# Designing a minibinder against a Nocardia SMI1/KNR4 family protein

The target is an SMI1/KNR4 family protein from Nocardia.

Target sequence: MSRESADARQDELFRLIWDAMVEAAPPDWLRLDLMYMSVGDATELTLWGAWHEPELRSLDVPEPVELALQELRSTMYKPGEGTWFAARFYLTAPRQEFVIFDFDNDPAFENPIDPSEWRRDIALYPRDPQFVQKWLRELLT

Starting binder sequence: DRLLRFISWFSDFVGADYGFDVEKAEELVKNGKFEKAKKLMKDFVKENNNSKELLERIEKIFSSQ

Modelled complex:
């Protein structure tokens, strides 16, 4: 896939994720917060919303969102530098979009994952030694 | 650290409109004062939105220590 086609696909995936978050939310939300972590086959994904009076609750995440996040991870791989382990998609009303990707820090899974997941992930998305932090090197050995 | 990551999220999402003392919560966790940190966060929830779902999540997150 050419770089121009990959960039266009990334834009489609971003739009899909943002749009699906809004569609999943009951009307009149103030903030929507999607958190995603992925290492090997292990994932954690949450979506929270906030409303007036004040009301906060978790929302079911539509299946296409996780599929889009999985693909986005692969398209954002930088040879020798890896891909991100965690992403946060944050919306504030009416539609201010803010996203952060974390390439470098332990995503800190709520449910501990098998070290083999880390080895599998690094085999799929290799990193040069300068991009392997000490905490990550210890997990891989 | 999963507790520090949760506290950061909590501050940004739950506490944004109501002045949650994120630095105090982080200090308590860094010093191993987990029950005090949990109470601080649960008291904040009870005072501001009383979300049962969020109270249960706080309890679960701290119990995995």
């Amino acid at each position: 896939m050419s770089r121009e086609s990959a960039d266009a696909r990334q834009d489609e995936l971003f739009r899909l994720i943002w749009d699906a978050m809004v569609e999943a939310a009951p009307p009149d939300w103030l903030r929507l917060d999607l958190m995603y972590m992925s290492v090997g086959d292990a994932t954690e994904l949450t979506l929270w919303g906030a409303w007036h009076e004040p009301e906060l609750r978790s929302l079911d995440v539509p299946e296409p969102v996780e599929l889009a996040l999985q693909e986005l991870r692969s398209t954002m791989y930088k040879p020798g530098e890896g891909t991100w382990f965690a992403a946060r998609f944050y919306l504030t009303a009416p539609r201010q979009e803010f996203v952060i990707f974390d390439f470098d820090n332990d995503p800190a899974f709520e449910n501990p994952i098998d070290p083999s997941e880390w080895r599998r992930d690094i085999a799929l998305y290799p990193r040069d030694p300068q991009f392997v932090q000490k905490w990550l090197r210890e997990l891989l050995t | 650290d999963r507790l520090l990551r949760f506290i950061s999220w909590f501050s940004d999402f739950v506490g944004a409109d109501y002045g949650f003392d994120v630095e105090k919560a982080e200090e308590l966790v860094k010093n191993g004062k987990f029950e005090k940190a949990k109470k601080l966060m649960k008291d904040f929830v009870k005072e501001n939105n009383n979300s049962k779902e969020l109270l249960e999540r706080i309890e679960k997150i701290f119990s995995s220590q």

All structures and binding outcomes here are computed predictions, and none comes from an experiment.

## 1. D12Q

In the starting design, which is the first parent sequence, D12 on helix 1 forms a salt bridge with target R88. Replacing it with glutamine leaves predicted affinity about the same. Q12 lies against R88 and hydrogen bonds to it, which may make up for the lost charge pair. The replacement is not kept.

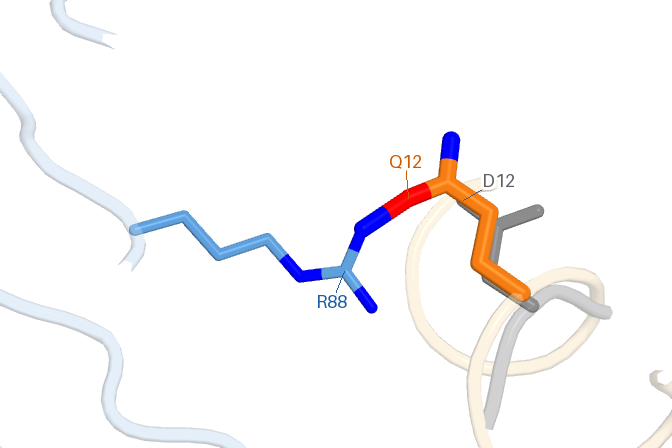
D12Q beside target R88, with the old side chain in gray, the new one in orange and target residues in blue. These views use one predicted model apiece and draw its polar contacts as dashes; the discussion ignores those that don't recur across predictions.

## 2. D1L and F13N

Binder D1 only grazes target A108. F13, on helix 1, hydrogen bonds through its backbone to target R31 and covers a patch of strand residues: R31, L32, D33, W48, G49, A50, L56 and Y90. The variant underperforms in silico and is dropped. It has no reliable bound model. Losing the large ring is the likelier cause, although neither replacement is tested alone.

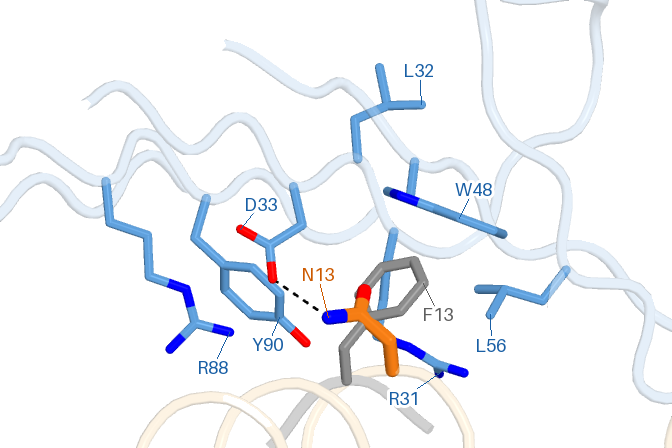
F13N among target R31, L32, D33, W48, L56, R88 and Y90.

## 3. F13Y and E53P

This variant adds a hydroxyl to the binder's F13 ring and puts proline at E53, which sits on helix 4, touches target W48 and hydrogen bonds to target S58. It ranks far lower, and the parent sequence stays. The binder cannot be placed with confidence. The hydroxyl may fit poorly in the ring's patch, while proline could both distort the helix and remove the bonds to S58.

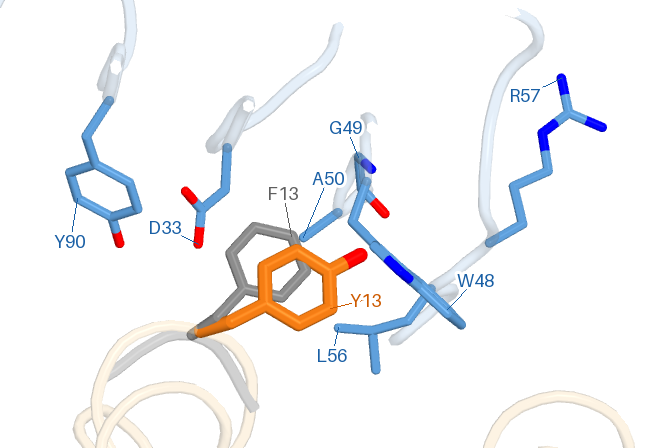
F13Y laid onto the parent's pose, near target D33, W48, L56 and Y90.

## 4. F13Y and N49K

F13Y now comes with a lysine at binder N49, a loop residue resting against target P54 and L56. Predicted affinity is much lower, and neither replacement is kept. No dependable complex emerges. Both variants carrying Y13 fare badly, which casts suspicion on the hydroxyl, though each has a second change that could contribute.

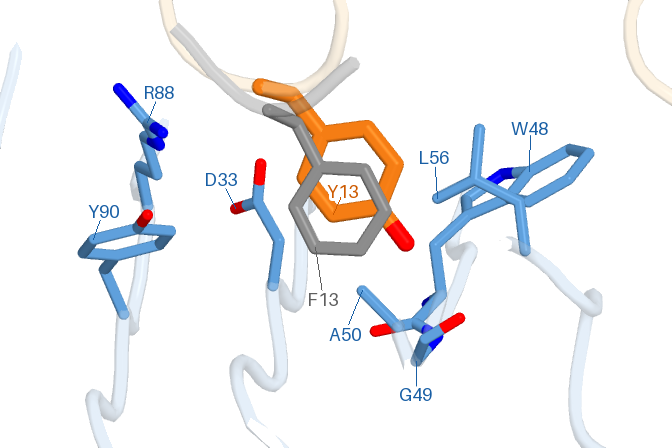
F13Y with nearby target residues, including D33, W48, L56 and Y90.

## 5. K60L and I61A

On binder helix 4, K60 brushes target E110 and I61 sits against it. Replacing both is computed to be unfavorable, so the parent sequence stands. L60 makes only marginal contact with E110, and A61 has no lasting contact with the target. Alanine is probably too short to reach, and removing a positive charge near the glutamate may add to the cost.

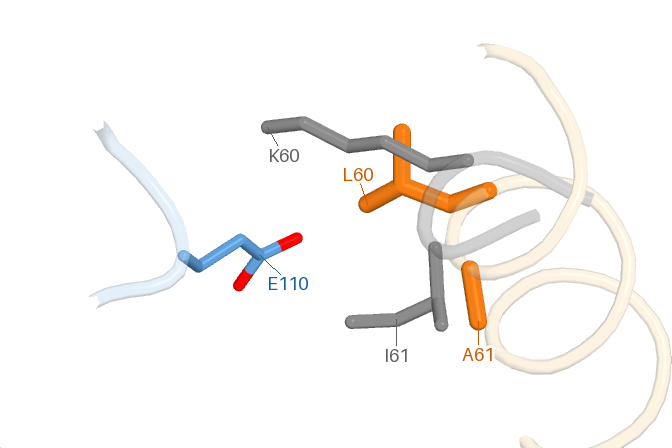
K60L and I61A next to target E110.

## 6. Y18E and I61V

Binder loop residue Y18 leans on target P54, and I61 on target E110. With both replaced, the variant ranks about level with the parent sequence and is not adopted. E18 loses the P54 contact and V61 just reaches E110, while binder R57 gains contact with target W48. Either the weakened contacts matter little or the new one offsets them.

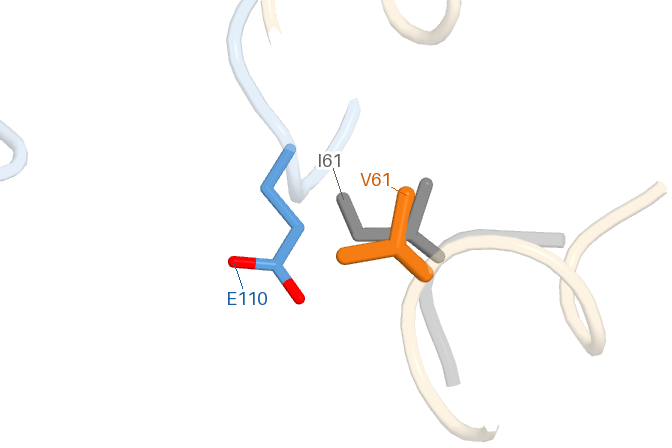
I61V next to target E110.

## 7. D12E

This replacement lengthens binder D12, the salt bridge partner of target R88, by one carbon. The computed effect is neutral, and D12 stays. E12 keeps the bridge and lies along R88, but binder R2 loses touch with target A108, and binder R5 loses its salt bridge to target D102. The gain and losses may cancel.

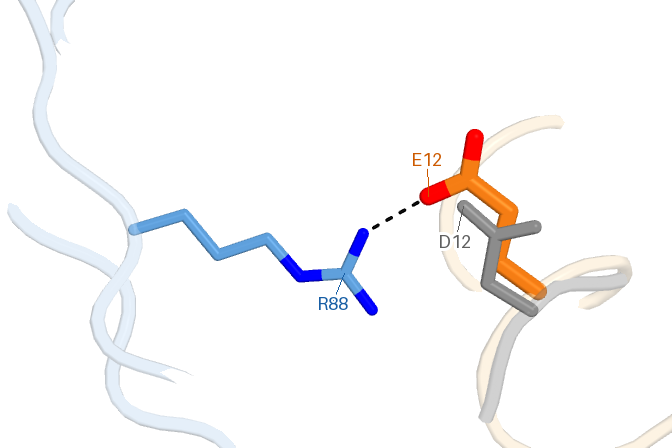
D12E beside target R88.

## 8. D12E and D17F

D12E is combined with phenylalanine at binder D17, a loop residue that forms a salt bridge with target R31. The pair is expected to hurt binding and is discarded. E12 still pairs with target R88, F17 rests against R31, and binder R57 picks up target W48. Since D12E alone is neutral, D17F is the likely cause, perhaps because a ring cannot replace the charge attraction.

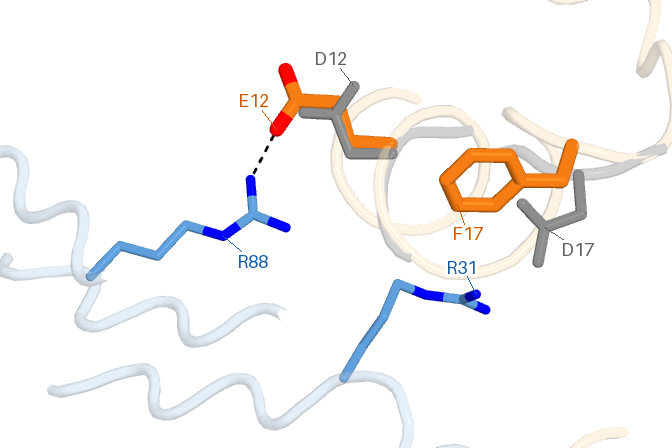
D12E and D17F with target R88 and R31.

## 9. W9K and K42L

W9, on binder helix 1, hydrogen bonds to target D33 and nestles against target M35 and W48. K42, on helix 3, has no stable contact with the target. The variant underperforms by a wide margin in silico and is set aside. Its binding mode is uncertain. W9K probably does the damage, since a flexible, charged lysine cannot reproduce the indole's broad surface, but an effect of K42L is not excluded.

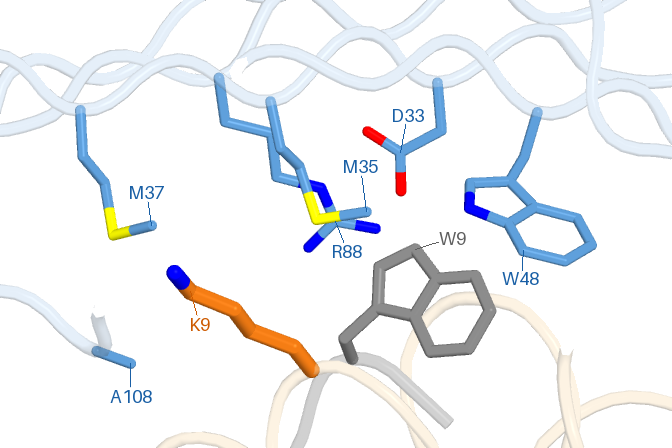
W9K among target D33, M35, M37, W48, R88 and A108.

## 10. L3I

L3 lies on binder helix 1 and makes no consistent contact with the target. With isoleucine there, predicted affinity is essentially unchanged, and the parent sequence is retained. I3 also stays clear of the target, so this conservative swap presumably has little to act on.

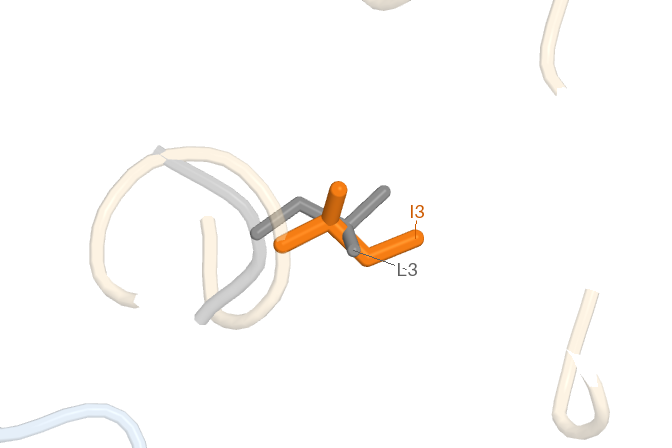
L3I, with no target residue near enough to draw.

## 11. D1I and D17Y

These replacements alter binder D1, at the edge of target A108, and binder D17, the charge partner of target R31. The variant ranks lower and is not carried forward. I1 skims target D106 and A108, while Y17 lies against R31 with no salt bridge. The resemblance to D17F suggests that this parent sequence is better served by an acid than by a ring at position 17.

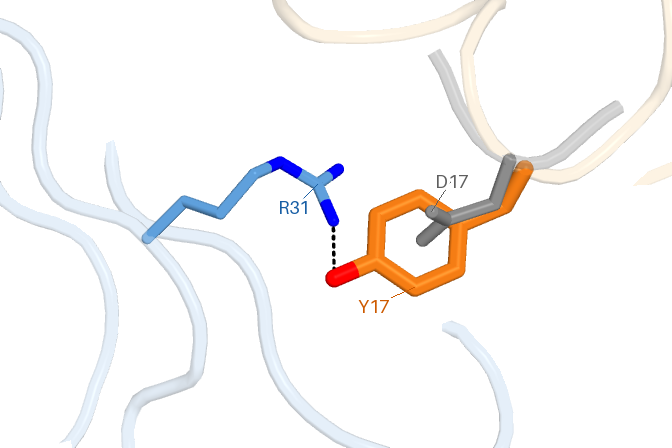
D17Y beside target R31.

## 12. L54M and R57H

On binder helix 4, L54 only just reaches target W48, and R57 forms a salt bridge with target E110. The variant outperforms the parent sequence in silico and takes its place.

M54 contacts target W48 and L56, and H57 gives up E110 to settle against W48. Binder W9 and S51 gain packing against target D33 and L56, respectively, while binder F13 loses target A50 and binder E53 loses a hydrogen bond to target S58. Fuller coverage of W48 and L56 plausibly outweighs the losses, though the credit cannot be divided between the replacements.

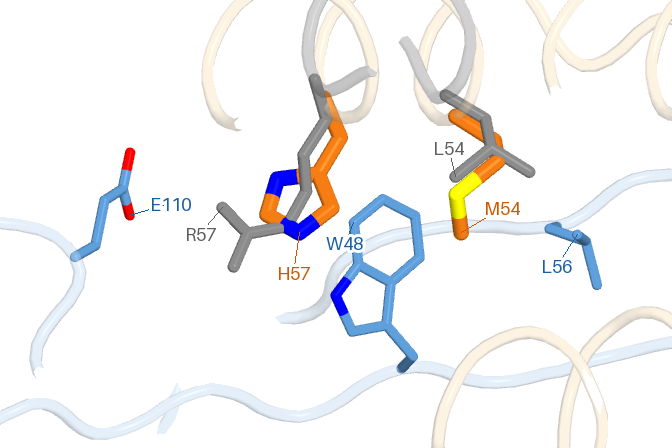
L54M and R57H with target W48, L56 and E110.

## 13. R2K and M54L

Binder R2, which lies against target A108 and E110, becomes lysine, and M54, against target W48 and L56, returns to leucine. Predicted affinity is lower, so R2 and M54 remain.

K2 touches E110 and hydrogen bonds to its backbone, but leaves A108. L54 reaches W48 but not L56. The packing just gained by binder W9 and S51 disappears, although binder E53 regains its bond to target S58. This fits a role for methionine's longer reach, with R2K a possible contributor.

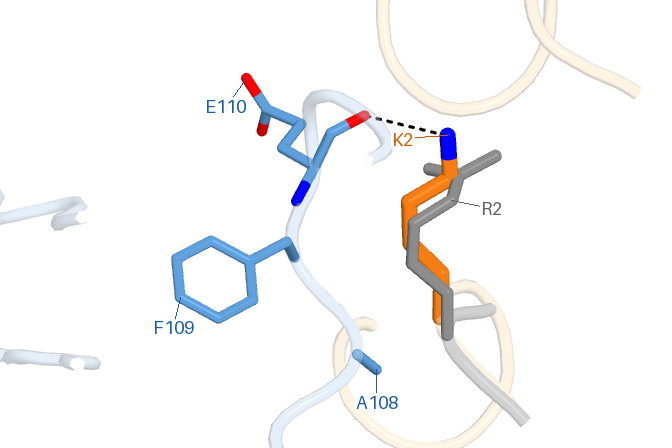
R2K near target A108, F109 and E110.

## 14. R2D and W9Y

This variant reverses the charge of binder R2, next to target A108 and E110, and puts tyrosine at W9, which contacts target D33, M35 and W48. The combination is computed to be strongly unfavorable and is rejected. There is no trustworthy pose to inspect. D2 may be repelled by E110, and tyrosine may fail to match the shape and hydrogen bond geometry of tryptophan.

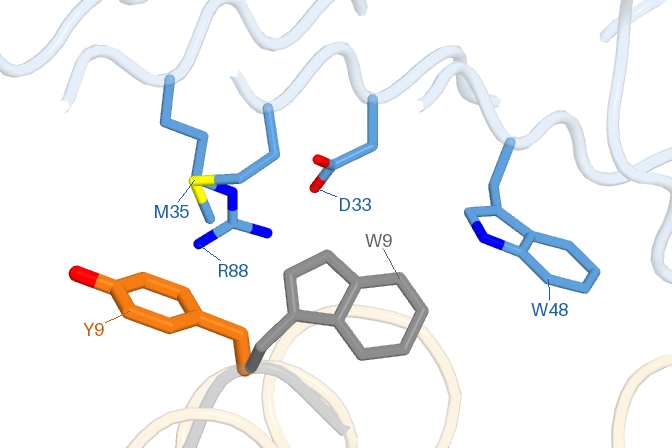
W9Y laid onto the parent's pose, with target D33, M35, W48 and R88.

## 15. F13D

Aspartate replaces binder F13, which in the current parent sequence contacts target R31, D33, W48, G49 and Y90. This single change ranks far lower, so F13 is kept. The complex cannot be modelled confidently, but the variant does isolate the position. Aspartate probably leaves the patch uncovered while bringing a negative charge close to target D33.

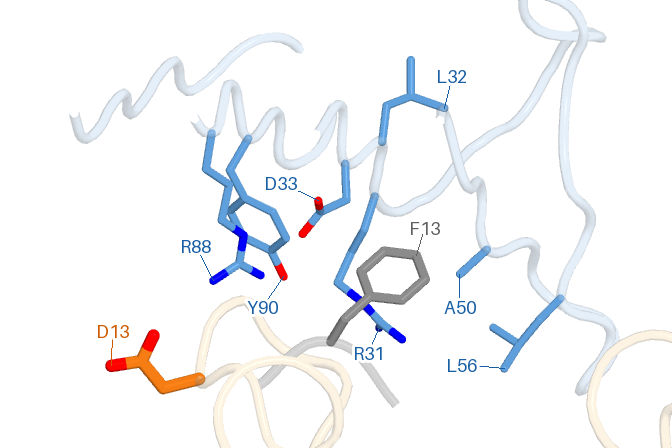
F13D laid onto the parent's pose, near target R31, D33, L56 and Y90.

## 16. E53D and S64N

On binder helix 4, E53 touches target W48, R57 and S58 and hydrogen bonds to the S58 backbone, while S64 has only glancing contact with target E110. The replacements are expected to help, and the variant becomes the parent sequence. D53 preserves the same contacts, and N64 adds a hydrogen bond to the E110 backbone. That bond may explain the gain, but the shorter, less flexible aspartate could also contribute.

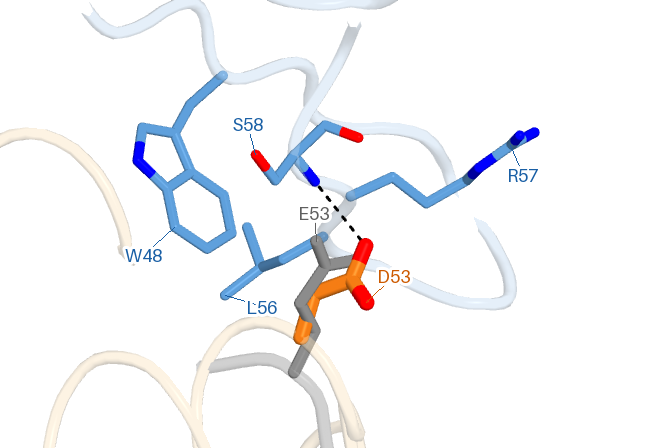
E53D with target W48, L56, R57 and S58.

## 17. N49Y

Binder loop residue N49 now touches only target L56. With tyrosine there, predicted affinity is higher, and N49Y joins the parent sequence. Y49 spans target P54 and L56 and hydrogen bonds to target R31. Binder N50 gains a backbone-to-backbone hydrogen bond with P54, while binder R5 loses its bond to the backbone of target D106. Tyrosine seems to suit the site by offering a ring to the nonpolar residues and a hydroxyl to the arginine.

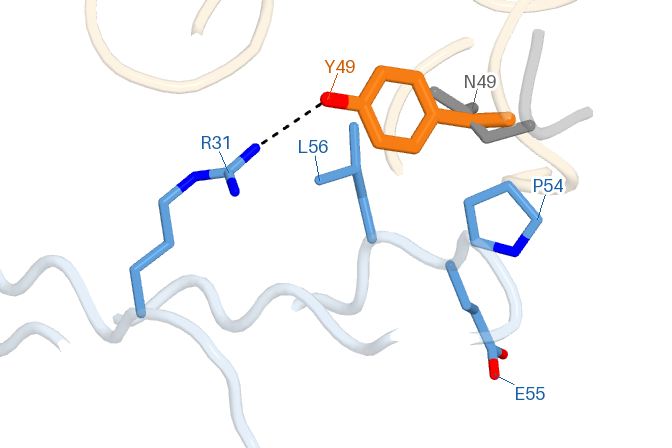
N49Y among target R31, P54, E55 and L56.

## 18. D17P and I61R

In this parent sequence, binder D17 no longer holds a persistent target contact, and I61 still rests against target E110. The variant ranks about the same and is not adopted. P17 lightly touches target R31, and R61 keeps the E110 contact while adding a salt bridge. The contacts do not explain why that bridge brings no net gain.

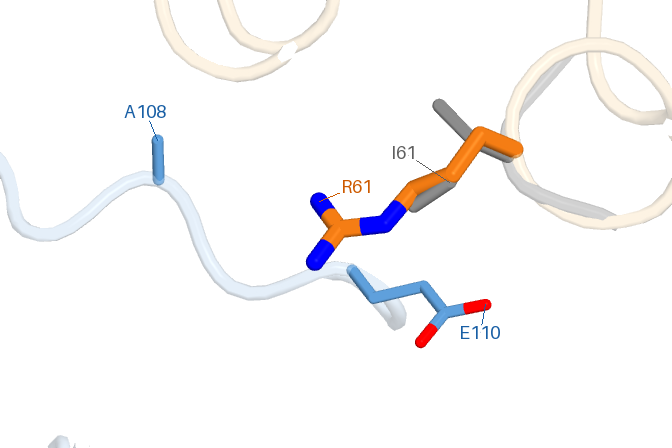
I61R near target A108 and E110.

## The best design

The best design is variant 17, which carries N49Y, E53D, L54M, R57H and S64N. It ranks far higher than the starting design, and its interface is predicted with confidence.

Final sequence: DRLLRFISWFSDFVGADYGFDVEKAEELVKNGKFEKAKKLMKDFVKENYNSKDMLEHIEKIFSNQ

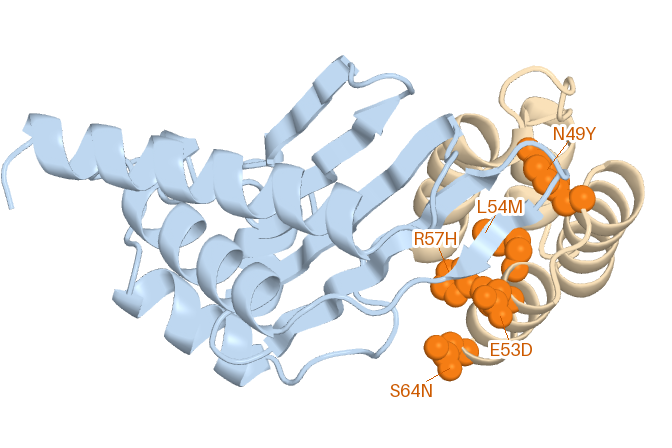
The final complex, with the target in pale blue, the binder in pale orange and side chains that differ from the start as orange spheres.

## What this target wants from a binder

The predictions favor large aromatic side chains on helix 1, facing the target's strands. Binder W9 covers target M35 and W48 and hydrogen bonds to D33, while binder F13 fills the patch around target R31, W48 and Y90. Nearby, binder R5 pairs with target D102 and binder D12 with target R88, where glutamate or glutamine serves about equally well.

They also favor extending coverage over target W48, L56 and P54, with tyrosine at binder position 49 and the combination of M54 and H57. Hydrogen bonds to the target backbone border this area, from binder N50 to P54, S51 to L56 and D53 to S58. At the target's loop, binder R2, K60, I61 and N64 gather around E110. A salt bridge to E110 appears less valuable than its charge suggests, since one improved variant gives one up and a neutral variant adds one.

The predictions argue most strongly against replacing F13 or W9, even with tyrosine, although only F13D is tested alone. Variants with proline at 53, an acid at 2, alanine at 61 or an aromatic ring at 17 also rank lower, each alongside another replacement, so these are best treated as cautions.